Q: What is the starting design, and how does it sit?

A: It is an antibody Fv against a DUF1488 domain-containing protein from Rhodobacterales.

Target: MDIRGRDPETECYRVTLTVDGRTVTALVPERLAADTRLIGSRPSHQEAYVWMAEKQDKIEAAITQLARGTRRPRAPYDQIVLIEER

Starting design: VH: EVQLQQSGAELVKAGASVKLSCPASGLDITDYFIHWVKQRPEQGLEWIGRIYTDSGDTKFDPKFQGKATITADTSSNTAYLQLSSLTSEDTAVYYCARRKVGGFAYWGQGTTLTVSS VL: DIQMTQSSSSFSVSLGDRVTITCKATEDISNKFAWYQQKPGSAPRLLISGFSISLTGVPSRFSGSGSGKDYTLSITSLQTEDVATYYCQQAYIDSSTFGGGTKLEIK

The predicted pose of the binder on its target:
């Protein structure tokens, strides 16, 4: 996956992934990184980036399941949503 | 501490099948893809395939379609590689690996398979 | 299928050299790449990936760069322990391909 940047309005990171030859864009809530760290403030960009790198397999599996419609991702990765970009 | 502790060396005759194991510790295997990599003596690395152990979903390099089967047993936290119809070309070290930070950060120590005629 | 071509199969190098190893993909892989070091008798070791995160135990003299189809591994001030074979990889989840390897030898 490619981490494209933070969207401050949604408090998510934009992530792109190639699934079955096409580019899929997802929003990954930054709050998911806080669930694996000390809770008390929002994660820094570096903390979120490290968390996404550590959980890469789970995030990509969730995006792939959503893109293929095969099954719903397990919590907390069920908070990831696909978006359409122009 | 994450460890992929592969089974020991195997000596198997041509035409037979073998099943190599990759037990994991320090992680729940259902959270990850487990990859298998082949390395023949004095040769480079060849990606065989991978499994997403939560769903059982597999993908293989076309060169290994019909040769390799990848499975997992979540109750024992172990991934498996099965190779069928063994030939001398299957003599190699076989690694299991897990991706982290965009690359295979965790490797098993490798299982040496020797195929005798 | 994406193929990865390393520019040389071997380099003769001297201690203290700056070494650059290049890898070319047949398609744009969008930084989905990795570099590995392998010594005889051992599993490969991840040195660099597209996440640009420091890996524990990897000396700072190793660096990676590139984009699109072209990727490089640089070793500044080569040391004795850097004598090994180096592999590039395209690291997609549903397919992966390694380069043929580049062996560093002390001249």

All structures and binding effects here are model predictions, not experimental findings. Numbering is sequential along each chain. HC and LC mark the antibody's heavy and light chains, and unmarked residues are the target's.

The Fv sits on a largely helical face. HC Phe33 and HC Tyr52 rest against Ala61, HC Arg99 pairs with Asp57 and Glu60, and LC Phe51 and LC Ile53 cover a hydrophobic patch around Tyr49.

Q: HC Phe33 lies against Asp57 and Ala61, its backbone hydrogen-bonding to Asp57. What does HC Phe33→Ile do?

A: Predicted binding is far weaker, with no reliable pose. A branched side chain probably cannot replace the flat ring against the helix.

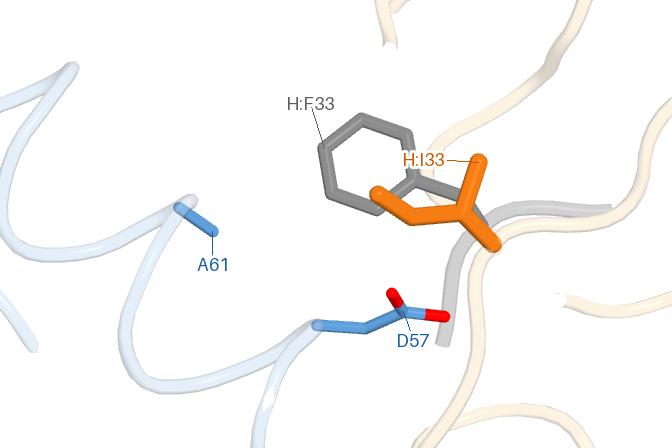
HC Phe33→Ile beside Asp57 and Ala61, with the old side chain gray, the new one orange and target residues blue. In every panel, a dashed line is a polar contact in that particular model; only those that persist from model to model count as bonds in the text.

Q: What about LC Ile93→Thr, where the isoleucine leans on Glu60?

A: Predicted affinity is higher, and this mutant becomes the parent sequence. The threonine meets Thr18 instead, and LC Lys32 settles against Asp2. A small polar group may suit that placement.

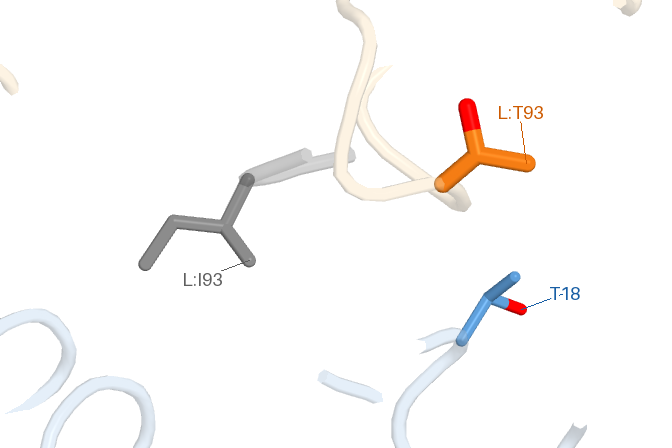
LC Ile93→Thr near Thr18, with the old binder overlaid on the new pose.

Q: HC Ser55 grazes Gln65, and the HC Gly102 backbone hydrogen-bonds to Gln56. How do HC Ser55→Thr and HC Gly102→Asn fare together?

A: The mutant is predicted to bind more tightly, and both substitutions are kept. The pose shifts: HC Thr55 rests on Arg71, while HC Asn102 finds no steady partner. HC Thr30, HC Asp31 and HC Tyr32 gain polar bonds to Lys58, Lys55 and Glu54, respectively. These may outweigh packing lost elsewhere, but neither substitution can be credited alone.

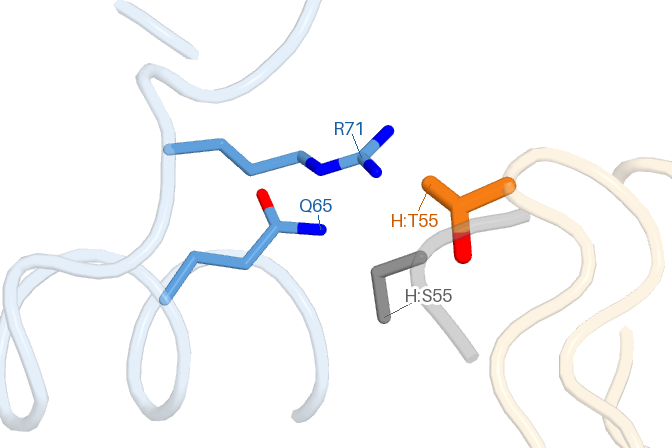
HC Ser55→Thr with Gln65 and Arg71.

Q: LC Thr93 now lacks a steady contact. What follows from LC Thr93→Ile?

A: It is predicted to be harmless, and the parent sequence stays. The isoleucine only brushes Asp57 and Glu60. LC Asp94 gains a salt bridge to Arg68 as HC Arg98 loses one to Glu54, perhaps an even trade.

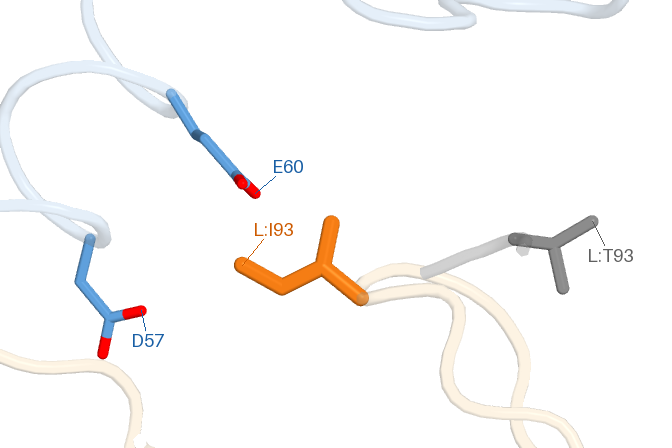
LC Thr93→Ile near Asp57 and Glu60, with the old binder overlaid on the new pose.

Q: And HC Thr53→Ser, at another position without a steady partner?

A: Predicted affinity is about the same, so threonine stays. Serine does not engage the target either, which likely explains it.

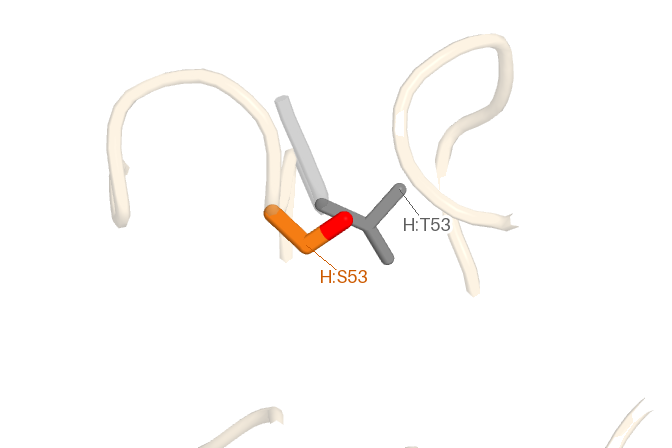
HC Thr53→Ser, with no target residue close enough to show.

Q: HC Tyr52 hydrogen-bonds to Lys58 and covers Ala61, while LC Lys32 pairs with Asp2. What of HC Tyr52→His with LC Lys32→Met?

A: The mutant is predicted to bind much more weakly and has no dependable pose. Histidine offers a smaller, more polar ring and methionine cannot form the salt bridge; either might be responsible.

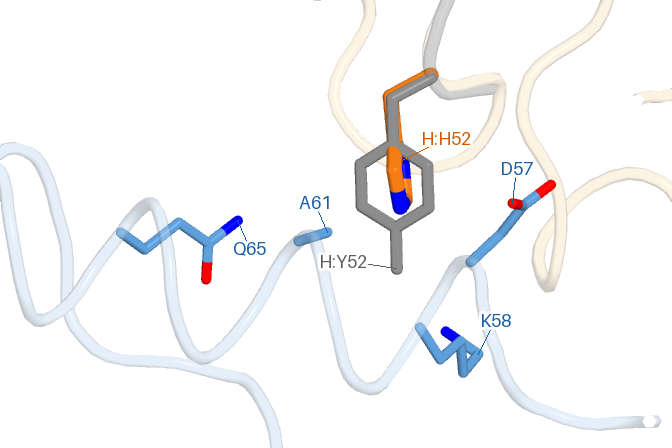
HC Tyr52→His overlaid on the earlier pose, with Asp57, Lys58, Ala61 and Gln65.

Q: LC Tyr92 touches Thr18. What happens with LC Tyr92→Leu?

A: Predicted binding is essentially unchanged, and tyrosine stays. Leucine loses the contact, suggesting it contributes little.

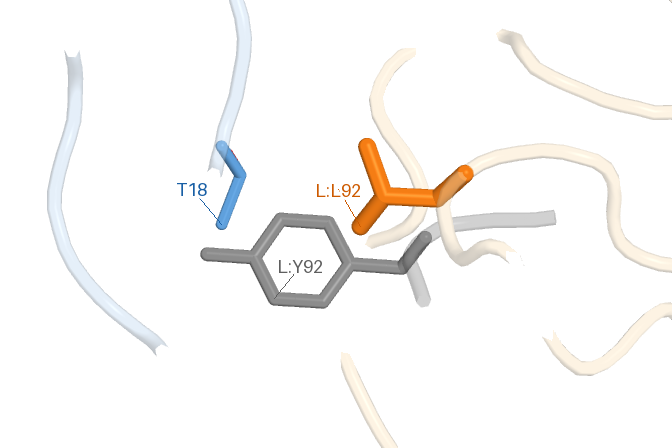
LC Tyr92→Leu near Thr18.

Q: HC Asp31 pairs with Lys55 and lies against Lys58. What if HC Asp31→Ile accompanies LC Tyr92→Phe, beside Thr18?

A: Predicted affinity is far lower, and no convincing pose emerges. Since LC position 92 tolerates leucine, suspicion falls on the loss of an acid beside the lysines, though that is not isolated.

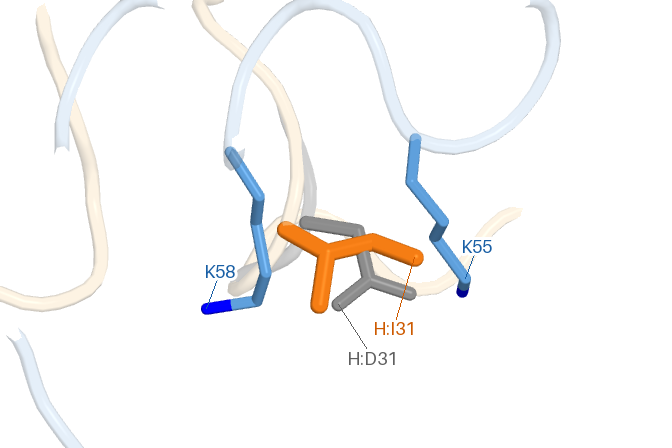
HC Asp31→Ile overlaid on the earlier pose, with Lys55 and Lys58.

Q: How does HC Tyr52→Phe, at Lys58 and Ala61, do with LC Tyr92→Leu, at Thr18?

A: The pair is predicted to be harmless but is not adopted. Phenylalanine fits against Lys58 and Ala61, while leucine again makes no steady contact. The hydroxyl of HC Tyr52 appears dispensable.

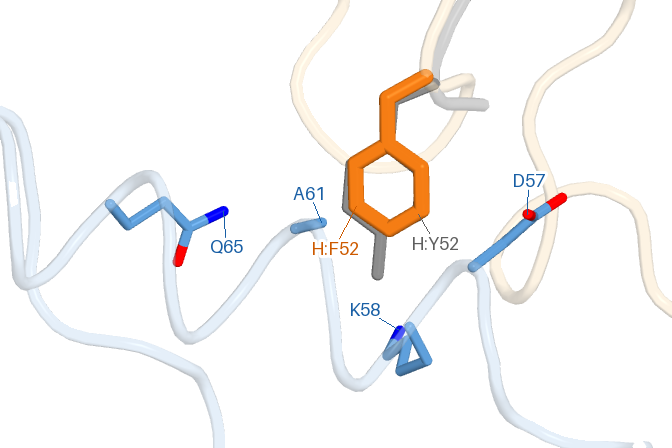
HC Tyr52→Phe with Asp57, Lys58, Ala61 and Gln65.

Q: HC Phe33 covers Asp57 and Ala61, and HC Arg98 pairs with Glu54. What about HC Phe33→Lys with HC Arg98→Gln?

A: Together they are predicted to be very harmful, leaving the pose uncertain. Losing the ring could suffice, judging by the isoleucine mutant, so the cost of losing the salt bridge is unknown.

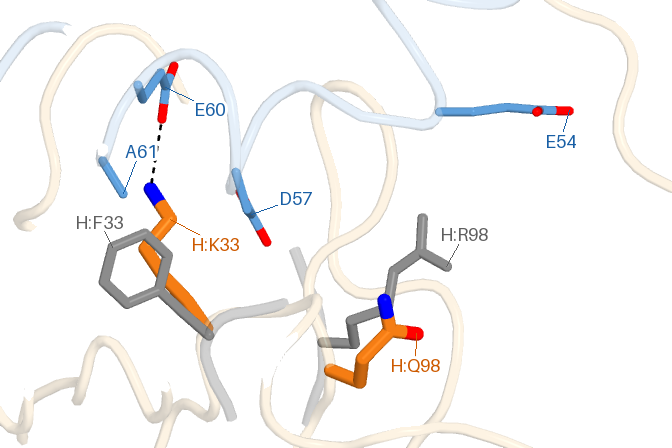
HC Phe33→Lys and HC Arg98→Gln with Glu54, Asp57, Glu60 and Ala61.

Q: HC Arg99 bridges Asp57 and Glu60, while LC Asp94 has no steady partner. What comes of HC Arg99→Lys with LC Asp94→Arg?

A: Predicted binding is much weaker, with no trustworthy pose. Lysine may not span the acids as arginine's broad tip does, or the new arginine may repel Arg68.

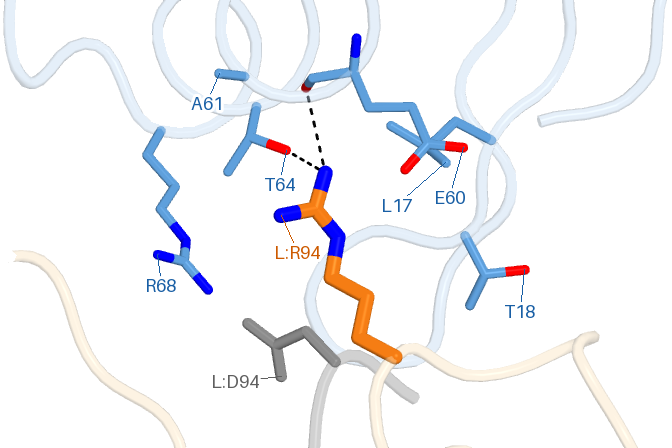
LC Asp94→Arg with Leu17, Thr18, Glu60, Ala61, Thr64 and Arg68.

Q: Take HC Asp31→Tyr with HC Arg99→Met, where the old residues pair with Lys55 and with Asp57 and Glu60. What results?

A: Predicted affinity is much lower, and the model finds no settled pose. Both substitutions remove a charge that complements the target, so either could be the cause.

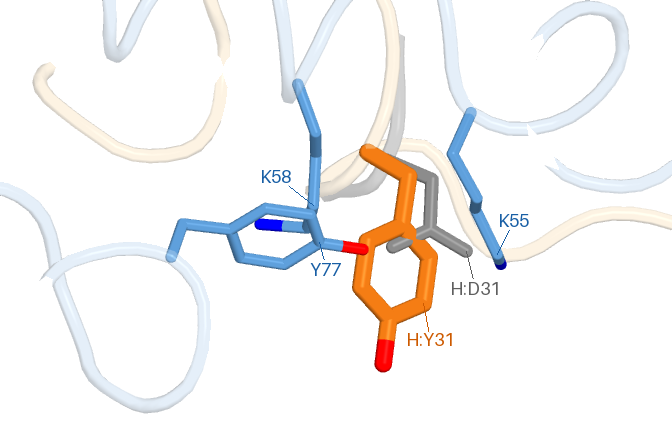
HC Asp31→Tyr overlaid on the earlier pose, with Lys55, Lys58 and Tyr77.

Q: What does HC Tyr52→Glu do, in place of the ring at Lys58 and Ala61?

A: It is predicted to be harmful. Glutamate forms a salt bridge with Lys58 but gives up Ala61, and neighbouring contacts with Arg71 and Arg74 are rearranged or lost. Since phenylalanine is tolerated, ring packing seems worth more here than charge pairing.

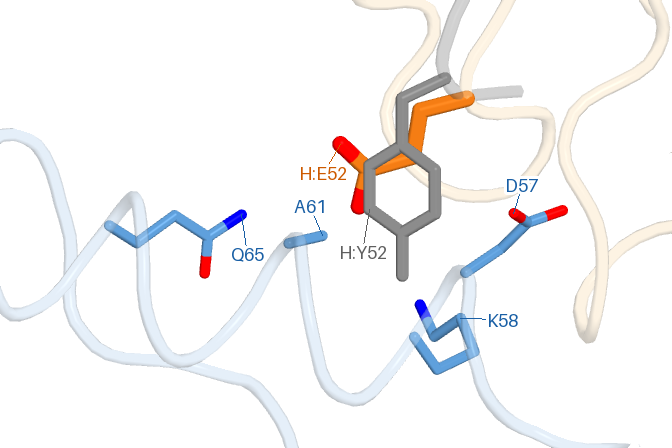
HC Tyr52→Glu with Asp57, Lys58, Ala61 and Gln65.

Q: And HC Arg99→Gln alone, opposite Asp57 and Glu60?

A: This mutant is predicted to bind far more weakly, without a credible pose. Neutral glutamine cannot make the salt bridges, and every mutant that replaces this arginine fares similarly, suggesting it is an anchor.

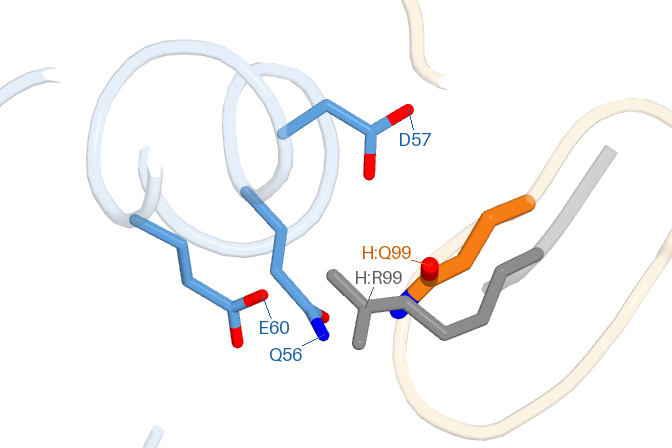
HC Arg99→Gln with Gln56, Asp57 and Glu60.

Q: LC Lys32 pairs with Asp2, and LC Thr93 has no steady contact. What about LC Lys32→Asn with LC Thr93→Ile?

A: The pair is predicted to be helpful and enters the parent sequence. LC Asn32 skims Met1 and Thr18, LC Ile93 nestles against Glu60 and Thr64, and HC Asn102 now hydrogen-bonds to Met1 and Gln56. The isoleucine alone is neutral, so the shorter asparagine may let the Fv seat better, alone or in combination with it.

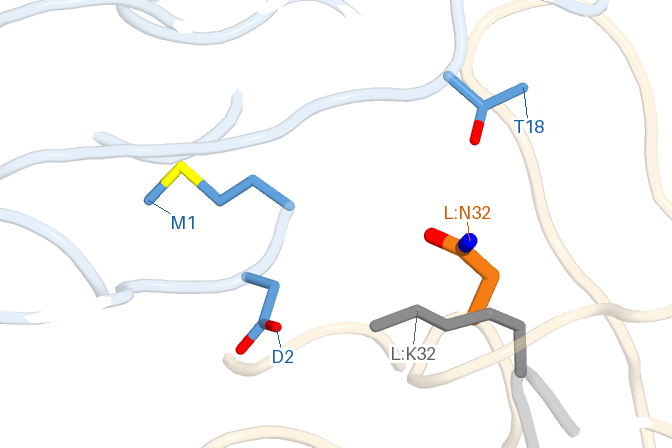
LC Lys32→Asn with Met1, Asp2 and Thr18.

Q: HC Asp31 meets Lys55 and Lys58, and HC Tyr32 hydrogen-bonds to Glu54. How do HC Asp31→Gly and HC Tyr32→Arg fare?

A: Predicted binding is far weaker, and no pose is reliable. Removing an acid and adding a base near the lysines plausibly spoils the charge match, and glycine may loosen the loop.

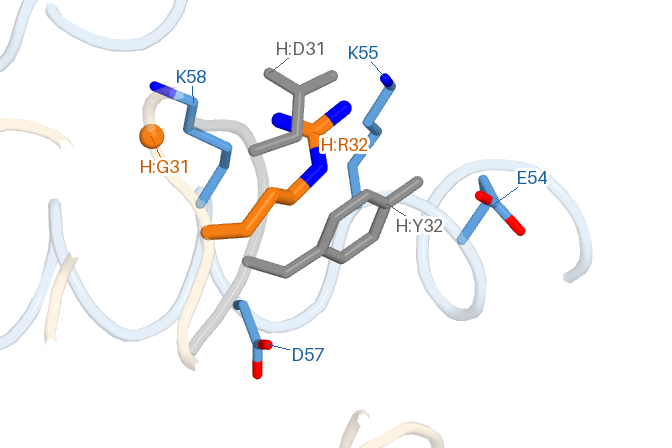
HC Asp31→Gly and HC Tyr32→Arg overlaid on the earlier pose, with Glu54, Lys55, Asp57 and Lys58.

Q: HC Asn102 bonds to Met1 and Gln56, and LC Ile93 rests on Glu60 and Thr64. What of HC Asn102→Gly with LC Ile93→Val?

A: Predicted affinity is lower, so the parent sequence stands. Glycine keeps only the backbone bond to Gln56, and valine scarcely reaches Glu60. Heavy-chain bonds to Glu54, Lys55 and Lys58 are also lost. Both side chains shrink, and either may loosen the fit.

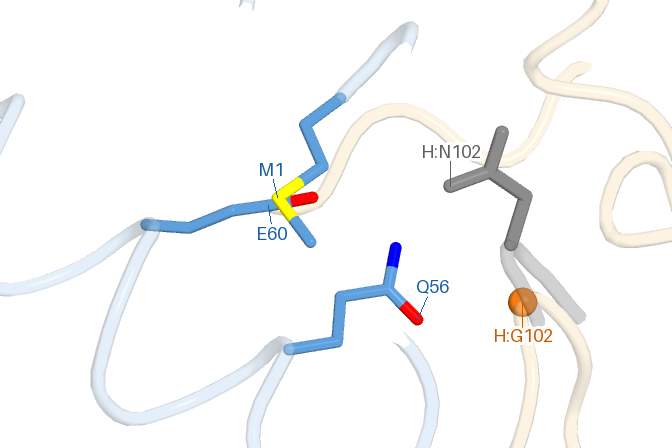
HC Asn102→Gly with Met1, Gln56 and Glu60.

Q: Which design is best overall?

A: The one carrying HC Ser55→Thr, HC Gly102→Asn and LC Lys32→Asn, with LC Ile93 restored. It is predicted to bind far more tightly than the start, with moderate confidence in the modelled interface.

Final design: VH: EVQLQQSGAELVKAGASVKLSCPASGLDITDYFIHWVKQRPEQGLEWIGRIYTDTGDTKFDPKFQGKATITADTSSNTAYLQLSSLTSEDTAVYYCARRKVNGFAYWGQGTTLTVSS VL: DIQMTQSSSSFSVSLGDRVTITCKATEDISNNFAWYQQKPGSAPRLLISGFSISLTGVPSRFSGSGSGKDYTLSITSLQTEDVATYYCQQAYIDSSTFGGGTKLEIK

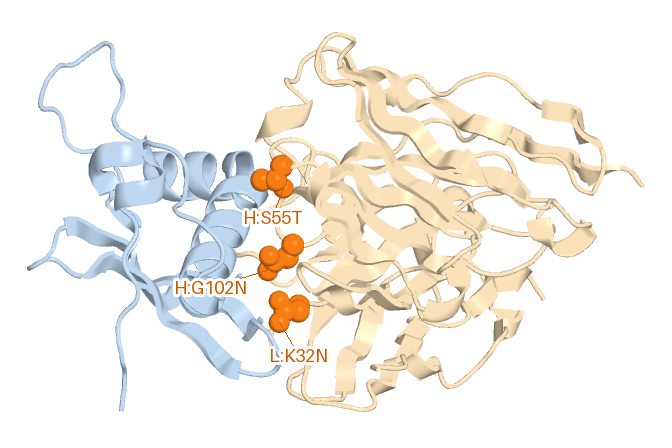
The final complex, with the target pale blue, the binder pale orange and side chains differing from the start as orange spheres.

Q: What does this target want from a binder?

A: The predictions most clearly favor HC Arg99 facing Asp57 and Glu60, HC Phe33 against the helix, and tyrosine or phenylalanine at HC position 52 over Ala61. They also favor HC Asp31 beside Lys55 and Lys58, though it only changes in paired substitutions.

HC Thr55 at Arg71, HC Asn102 at Met1 and Gln56, and LC Asn32 with LC Ile93 are favored in combination. LC Phe51 and LC Ile53 cover the hydrophobic patch but are untested, while HC position 53 and LC position 92 show some tolerance.

The predictions argue against removing the charges that match the helix, or trading the rings over Ala61 for branched or charged side chains, even to gain a salt bridge.